Target: bacterial glycine cleavage system protein H

Target sequence: MLYSKTHEWFDKDANRIGITDHAQNALGDLTYIEILVEEGDEVSIGDEIAEIDSVKTSEVVYSPVSGIVASVNEDLEDSPQLINASAENEGWLVSFSSFDKNEDLMNSAAYETYRQEEH

Starting binder: HILSIIITIILLMPIYIRTRRRVEYYRKKVAYYEDNPDRFPGEEDKKRYQDLLDELLYWIFELHVIRKAIRKKIRELKAQL

In silico complex, binder last:
Amino acid sequence: MLYSKTHEWFDKDANRIGITDHAQNALGDLTYIEILVEEGDEVSIGDEIAEIDSVKTSEVVYSPVSGIVASVNEDLEDSPQLINASAENEGWLVSFSSFDKNEDLMNSAAYETYRQEEH
Amino acid sequence: HILSIIITIILLMPIYIRTRRRVEYYRKKVAYYEDNPDRFPGEEDKKRYQDLLDELLYWIFELHVIRKAIRKKIRELKAQL
């Protein structure tokens, strides 16, 4: 599992991305999510891939990798709380058929240090 | 067709802006109650809080709907170009 500074994760074994458990805790209970990309779309690092609403705020999710979208998690539109319950597993947002390496991503230990210092 | 799409986007934008301002207003109101629980201990305060939260959830829904509609129209416009 690799992590971005904007609190996205990338699982290179599953070719999936989402928001970290830390990010969902900060947002609180999600009310709505919109996935902004579709199967076949070419995405670059930093592109907007989703928009999330909660009682506290509305936030944009950015892609941690460049690649071609294979699928999107269609369960999230009806059940955004999947992210609150399982942000780094069942709450995945987008999967890729191919991707380019992002050397700026952190491992779990580096991300843990980073998010505590951001505090 | 292109003109019709552009006109629709123009008409949706004031609604989007007003809806966004409503969400911001109610977010601030709800946050004030949540950040100051000692100032709001009574049953009347619980009722007031719930009313504000209900308004906020309504406007968040409206924001989601209008934002999605605008994005759909923008996507339609790009397909015509």

All structures and binding outcomes here are computational predictions, and none has been measured.

## Mutant 1

Problem: The starting binder is the first reference, the design to beat. What happens with Val30Trp on its first helix, plus Phe61Gln and Lys68Ile on its second?

Solution: These swaps are predicted to weaken binding greatly. Binder Lys68 lies against target Glu34 and forms a salt bridge with Glu77, whereas uncharged Ile68 only grazes Glu34. Gln61 still meets target Tyr32. Trp30 gains contact with target Val55 and Lys56, but binder Leu53 and Leu56 lose Val55, so crowding may add to the cost of the missing charge.

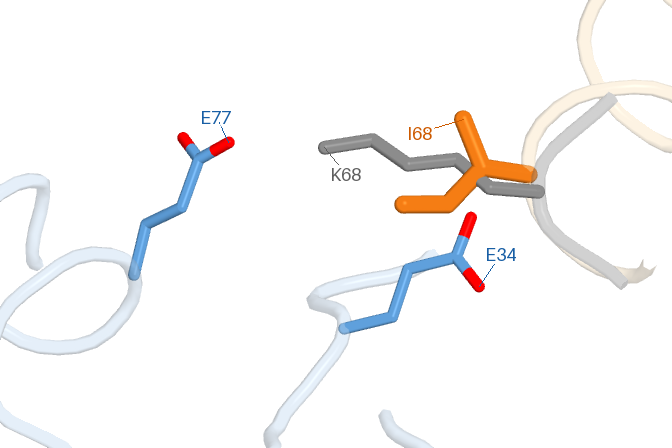
Lys68Ile, with the old side chain in gray, the new in orange, and target Glu34 and Glu77 in blue. In every panel, a dashed line is a polar contact in that particular model; a bond that most other predictions lack is treated as absent in the text.

## Mutant 2

Problem: How does the binder fare with Arg27Lys on helix 1 and Phe61Asp on helix 2?

Solution: Predicted binding is much weaker, and no reliable bound arrangement emerges. In the reference, Arg27 hydrogen-bonds to target Ser58 and the backbone of Ser54, Val55 and Thr57. Lysine keeps the charge but probably cannot reproduce the network made by arginine's broad guanidinium group. Asp61 also replaces a ring resting on target Tyr32 with a negative charge.

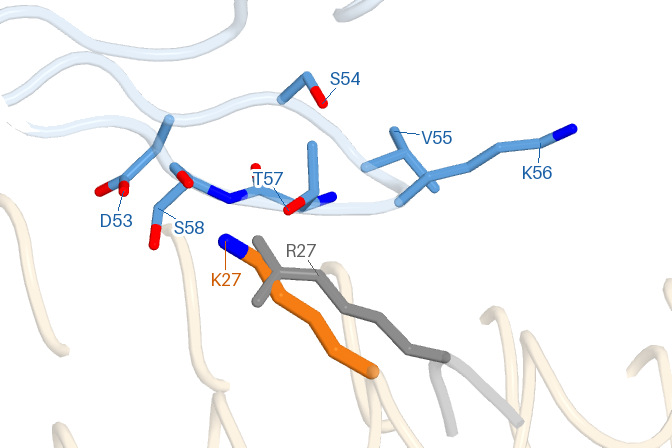
Arg27Lys beside target residues Asp53 through Ser58.

## Mutant 3

Problem: Two binder leucines on helix 2 change, through Leu56Ile and Leu63Phe. What follows?

Solution: Binding is predicted to stay about the same, so the reference stands. Ile56 makes less contact with target Val55 than leucine does, and Phe63 only brushes target Asp53 and Ser58. Binder Leu53 and Arg67 also lose packing against target Val55 and Glu51, respectively, which suggests some tolerance for looser packing here.

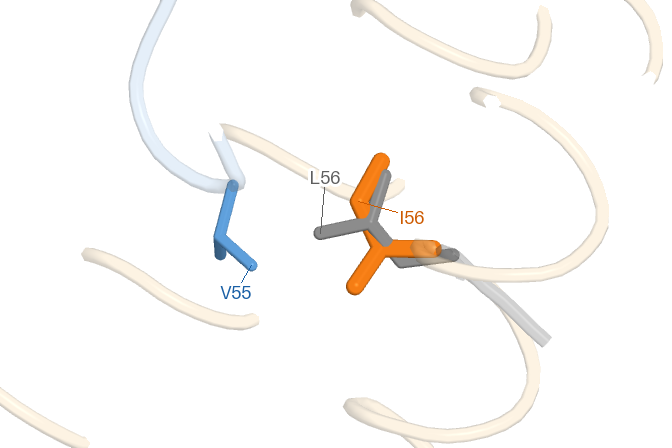
Leu56Ile next to target Val55.

## Mutant 4

Problem: What is the effect of giving the binder Arg27Glu and Leu63Val?

Solution: The pair is predicted to weaken binding sharply, leaving the binder without a dependable placement. Leu63 hardly reaches target Ser58, so position 27 is the likelier cause. Glutamate cannot donate hydrogen bonds to the target's backbone carbonyls as arginine can, and it brings negative charge toward an acidic protein.

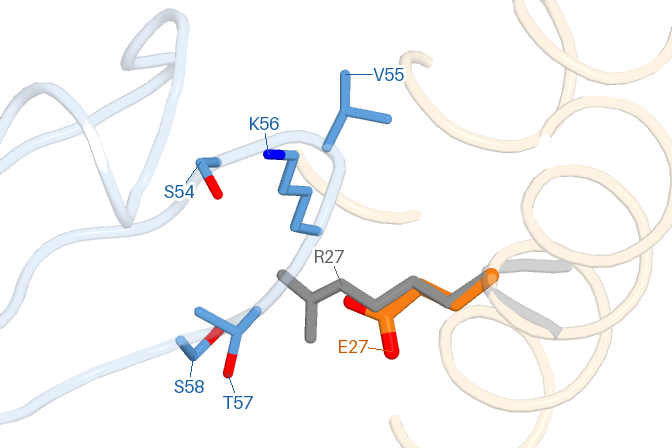
Arg27Glu laid onto the reference pose, with target Ser54 through Ser58.

## Mutant 5

Problem: Arg27Tyr and Leu53Phe put an aromatic ring on each binder helix. How does binding respond?

Solution: A large loss of binding is predicted, and the binder shifts on the target. Tyr27 hydrogen-bonds to target Asp29 and touches Val55, but arginine's backbone network is gone. Phe53 finds no steady partner, and binder Leu56 leaves Val55. New hydrogen bonds from binder His64 to target Glu34 and Asp53 apparently fail to compensate.

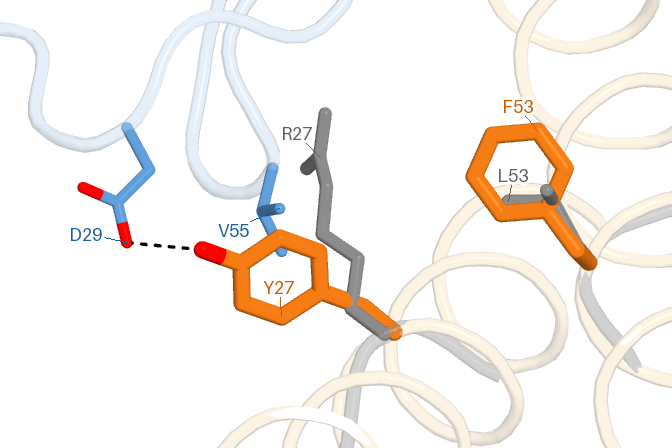
Arg27Tyr and Leu53Phe near target Asp29 and Val55, with the old binder laid onto the new pose.

## Mutant 6

Problem: What do Arg27Leu and Arg71Asn, one on each binder helix, do together?

Solution: They are predicted to weaken binding severely, and the complex cannot be modelled with confidence. Leucine's side chain offers none of Arg27's hydrogen bonds. Arg71 forms salt bridges with target Glu34 and Glu51 and rests on Leu36, a span that short, neutral asparagine is unlikely to cover. Either loss could matter.

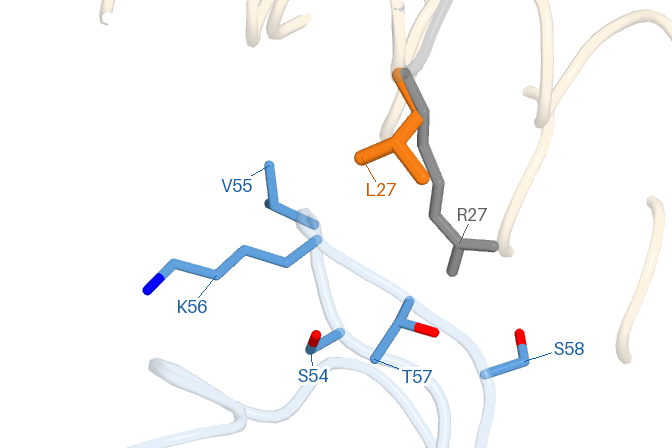
Arg27Leu placed on the reference pose, alongside target Ser54 through Ser58.

## Mutant 7

Problem: Lys68Val and Arg71His sit about a turn apart on binder helix 2. What is their effect?

Solution: These swaps are predicted to strengthen binding, and this mutant becomes the reference. Val68 gives up the salt bridge to target Glu77 but stays against Glu34. His71 trades arginine's salt bridges for a hydrogen bond to Glu34 while keeping contact with Leu36. Farther along, binder Arg75 gains salt bridges to target Glu38 and Asp41. The shorter side chains may let this end of the helix settle more favorably, though neither swap is tested alone.

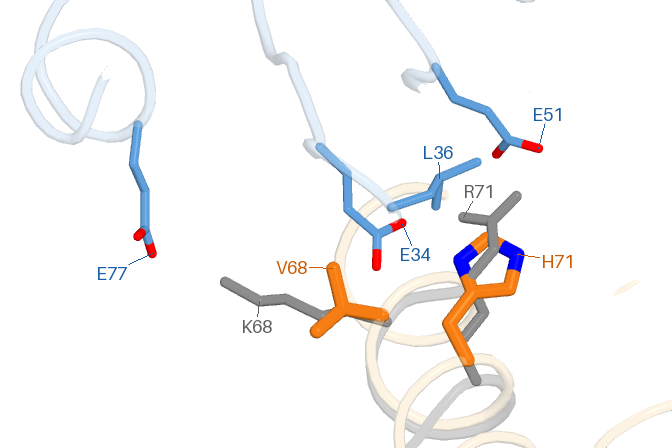
Arg71His and Lys68Val with target Glu34, Leu36, Glu51 and Glu77.

## Mutant 8

Problem: The new reference receives His71Tyr and Arg75Asn near the end of helix 2. How does it fare?

Solution: Modelled binding falls steeply, with no trustworthy pose. In the reference, Arg75 pairs with target Glu38 and Asp41 and hydrogen-bonds to the backbone of Leu36. Asparagine lacks both its charge and its reach. The larger tyrosine may also fit poorly where His71 bonds to target Glu34.

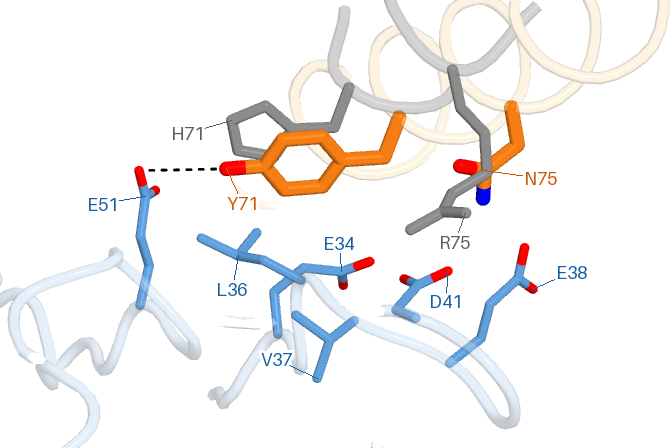
His71Tyr and Arg75Asn among target Glu34, Leu36, Glu38 and Asp41.

## Mutant 9

Problem: What comes of Leu57Gln, Ile60Leu and His64Tyr along one face of binder helix 2?

Solution: The trio is predicted to weaken binding greatly, and its placement is uncertain. In the reference, Ile60 and His64 both lean on target Tyr32, while Leu57 skims Thr31 and Val55. A polar glutamine may be unwelcome there, or the new shapes may conflict, but the contacts cannot single out a cause.

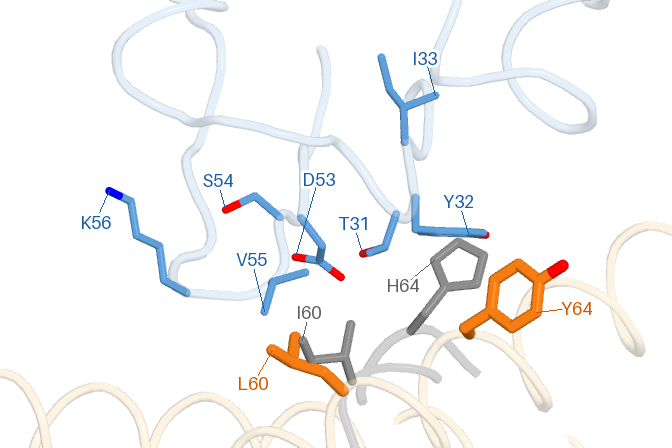
Ile60Leu and His64Tyr facing target Thr31 through Ile33 and Asp53 through Lys56.

## Mutant 10

Problem: Binder helix 2 takes Ile60Trp and Arg67His. What changes?

Solution: Far weaker binding is predicted, without a convincing docked structure. Ile60 fits against the target strand residues Tyr32 and Asp53, where tryptophan may be too bulky. Histidine, shorter and mostly neutral, is unlikely to preserve Arg67's salt bridges to target Glu51 and Asp53.

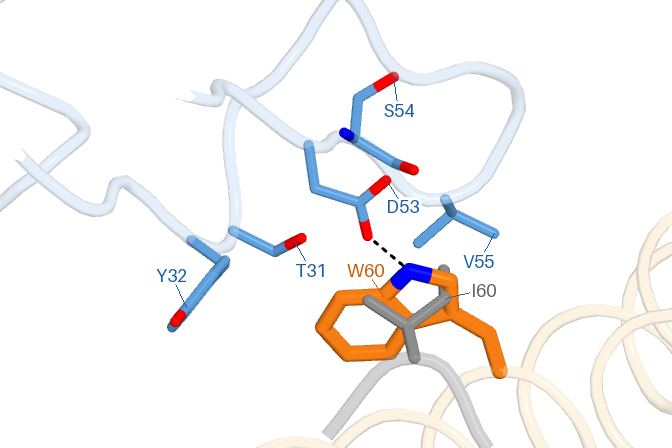
Ile60Trp near target Tyr32, Asp53 and Val55.

## Mutant 11

Problem: How do Leu53Phe, Ile60Lys and Leu63Arg, all on binder helix 2, affect binding?

Solution: They are predicted to weaken it drastically, and no pose is reliable. Added positive charge might seem suited to an acidic target, but Lys60 replaces a hydrophobic contact with target Tyr32 and Asp53, and burying a charge there could be costly. Phe53 may also disturb packing on target Val55, while Arg63 replaces a leucine with only marginal contacts.

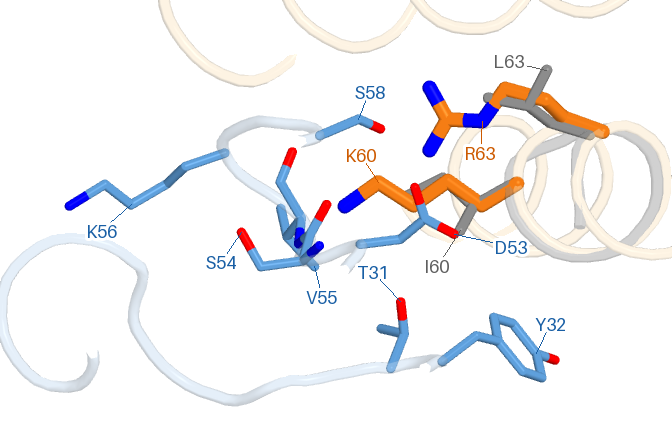
Ile60Lys and Leu63Arg overlaid on the reference pose, near target Tyr32, Asp53 and Ser58.

## Mutant 12

Problem: What results from Ile10Leu on binder helix 1, with Phe61Arg and His64Tyr on helix 2?

Solution: Predicted binding strengthens, and all three swaps pass into the reference. Tyr64 keeps histidine's contact with target Tyr32 and extends to Glu34. Arg61 lies on Tyr32 as phenylalanine does, and position 10 has no steady target contact either way. Tyrosine's wider coverage is a plausible contributor, as is arginine's charge near an acidic surface. His64Tyr also appears in mutant 9, so its companions evidently matter.

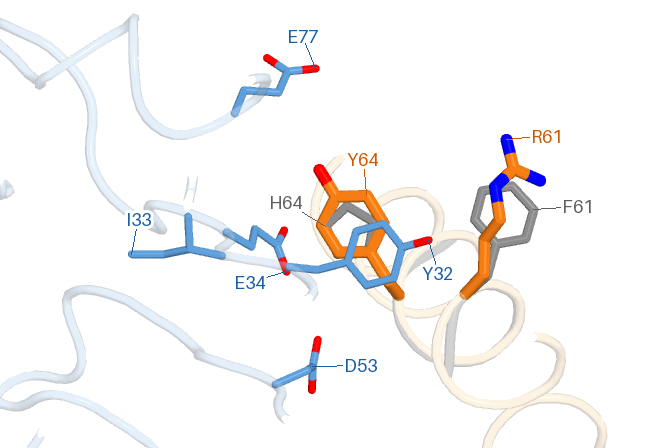
His64Tyr and Phe61Arg with target Tyr32, Glu34, Asp53 and Glu77.

## Mutant 13

Problem: The binder now gets Arg18Ala on helix 1, plus Ile60Leu and Ile70Leu on helix 2. What is the outcome?

Solution: Computed binding is essentially unchanged, and the swaps are not kept. Positions 18 and 70 have no lasting target contact before or after. Leu60 meets target Tyr32 and Asp53 just as isoleucine does, consistent with a site that accepts either aliphatic shape.

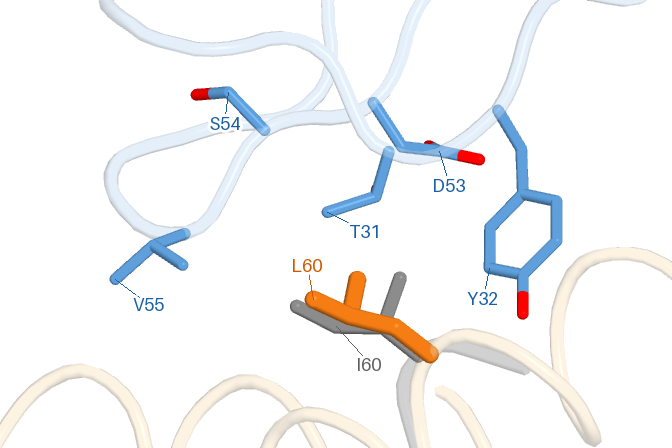
Ile60Leu beside target Tyr32, Asp53 and their neighbors.

## Mutant 14

Problem: What happens when Arg27Glu on binder helix 1 joins Leu53Ile and Leu57Val on helix 2?

Solution: Binding is predicted to weaken greatly, with no well-defined complex. As in mutant 4, glutamate cannot supply Arg27's hydrogen bonds to the target backbone, and the swaps adopted since do not appear to make up for that. Reshaping the two leucines near target Val55 may add to the loss.

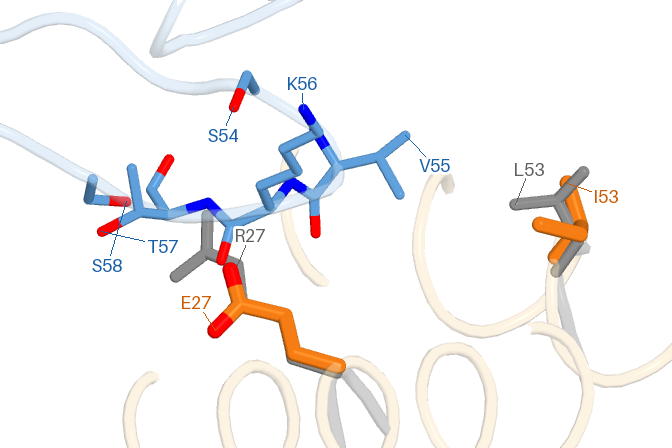
Arg27Glu and Leu53Ile laid onto the reference pose, with target Ser54 through Ser58.

## Mutant 15

Problem: How does the binder respond to Ile60Leu and Leu63Phe, a turn apart on helix 2?

Solution: The combination is predicted to strengthen binding and becomes the reference. Leu60 retains target Tyr32 and Asp53, Phe63 only grazes Ser58, and binder Arg67 loses a salt bridge to target Glu34 and its packing on Glu51. These contacts do not explain the gain. Each swap appears in an earlier neutral mutant (3 or 13), so the benefit may depend on their pairing or on the surrounding sequence.

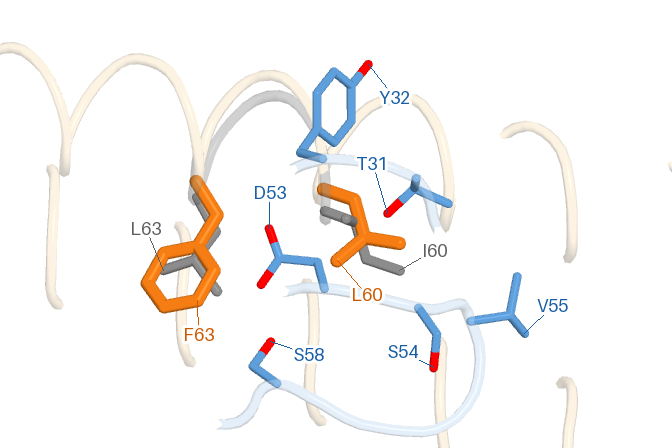
Ile60Leu and Leu63Phe near target Tyr32, Asp53 and Ser58.

## Mutant 16

Problem: What do Leu60Ile and Tyr64Gln do in the middle of binder helix 2?

Solution: They are predicted to weaken binding substantially, so the reference holds. Ile60 touches target Asp53 but not Tyr32, Gln64 keeps Tyr32 but loses Glu34, and binder Arg61 also leaves Tyr32. An extra hydrogen bond from binder Arg27 to the backbone of target Lys56 does not appear to offset this. Since earlier references tolerate Ile60, losing the ring at 64 is the likelier cause, though it is not isolated.

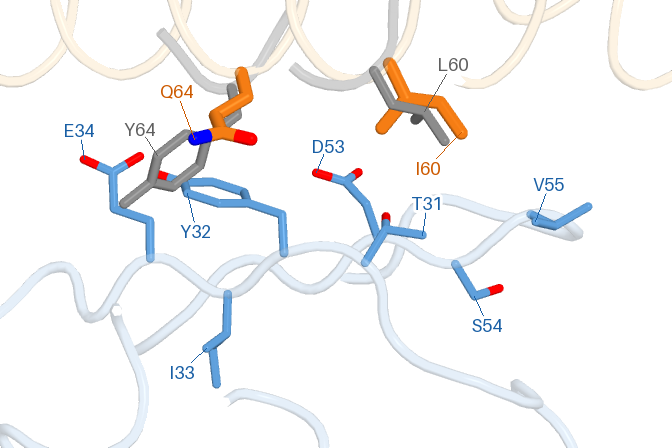
Leu60Ile and Tyr64Gln with target Tyr32, Glu34 and Asp53.

## What the target favors

The best design is mutant 15, predicted to bind far more strongly than the starting binder, with a confidently modelled interface. It carries Ile10Leu, Ile60Leu, Phe61Arg, Leu63Phe, His64Tyr, Lys68Val and Arg71His.

Final binder: HILSIIITILLLMPIYIRTRRRVEYYRKKVAYYEDNPDRFPGEEDKKRYQDLLDELLYWLREFYVIRVAIHKKIRELKAQL

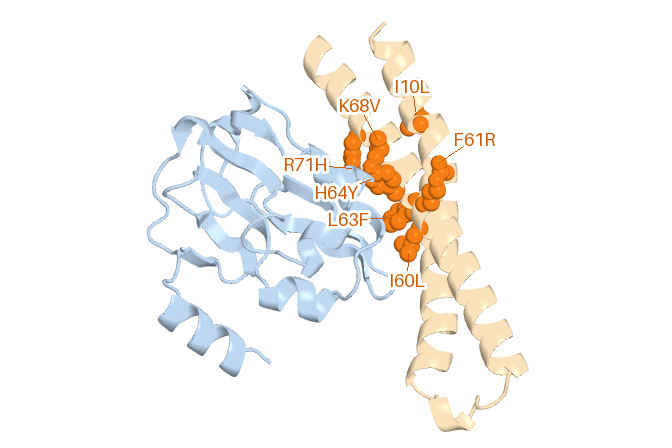
The final complex, with the target in pale blue, the binder in pale orange and side chains that differ from the start as orange spheres.

The predictions favor arginine at binder position 27, hydrogen-bonding along target Ser54 through Ser58, with leucines at 53 and 56 against target Val55. Around target Tyr32, they favor a medium aliphatic residue at 60, arginine at 61 and tyrosine at 64, with Leu60 doing best alongside Phe63.

Toward the acidic patches, the favored binder keeps Arg67 for target Glu51 and Asp53, and Arg75 for target Glu38 and Asp41. Between them, the smaller Val68 and His71 together suit target Glu34, so not every possible salt bridge is needed.

The changes to avoid, each seen only alongside other swaps, are replacing Arg27 (even with lysine), putting a bulky or charged residue at 60, exchanging Tyr64 for glutamine, and removing the arginines at 67 or 75.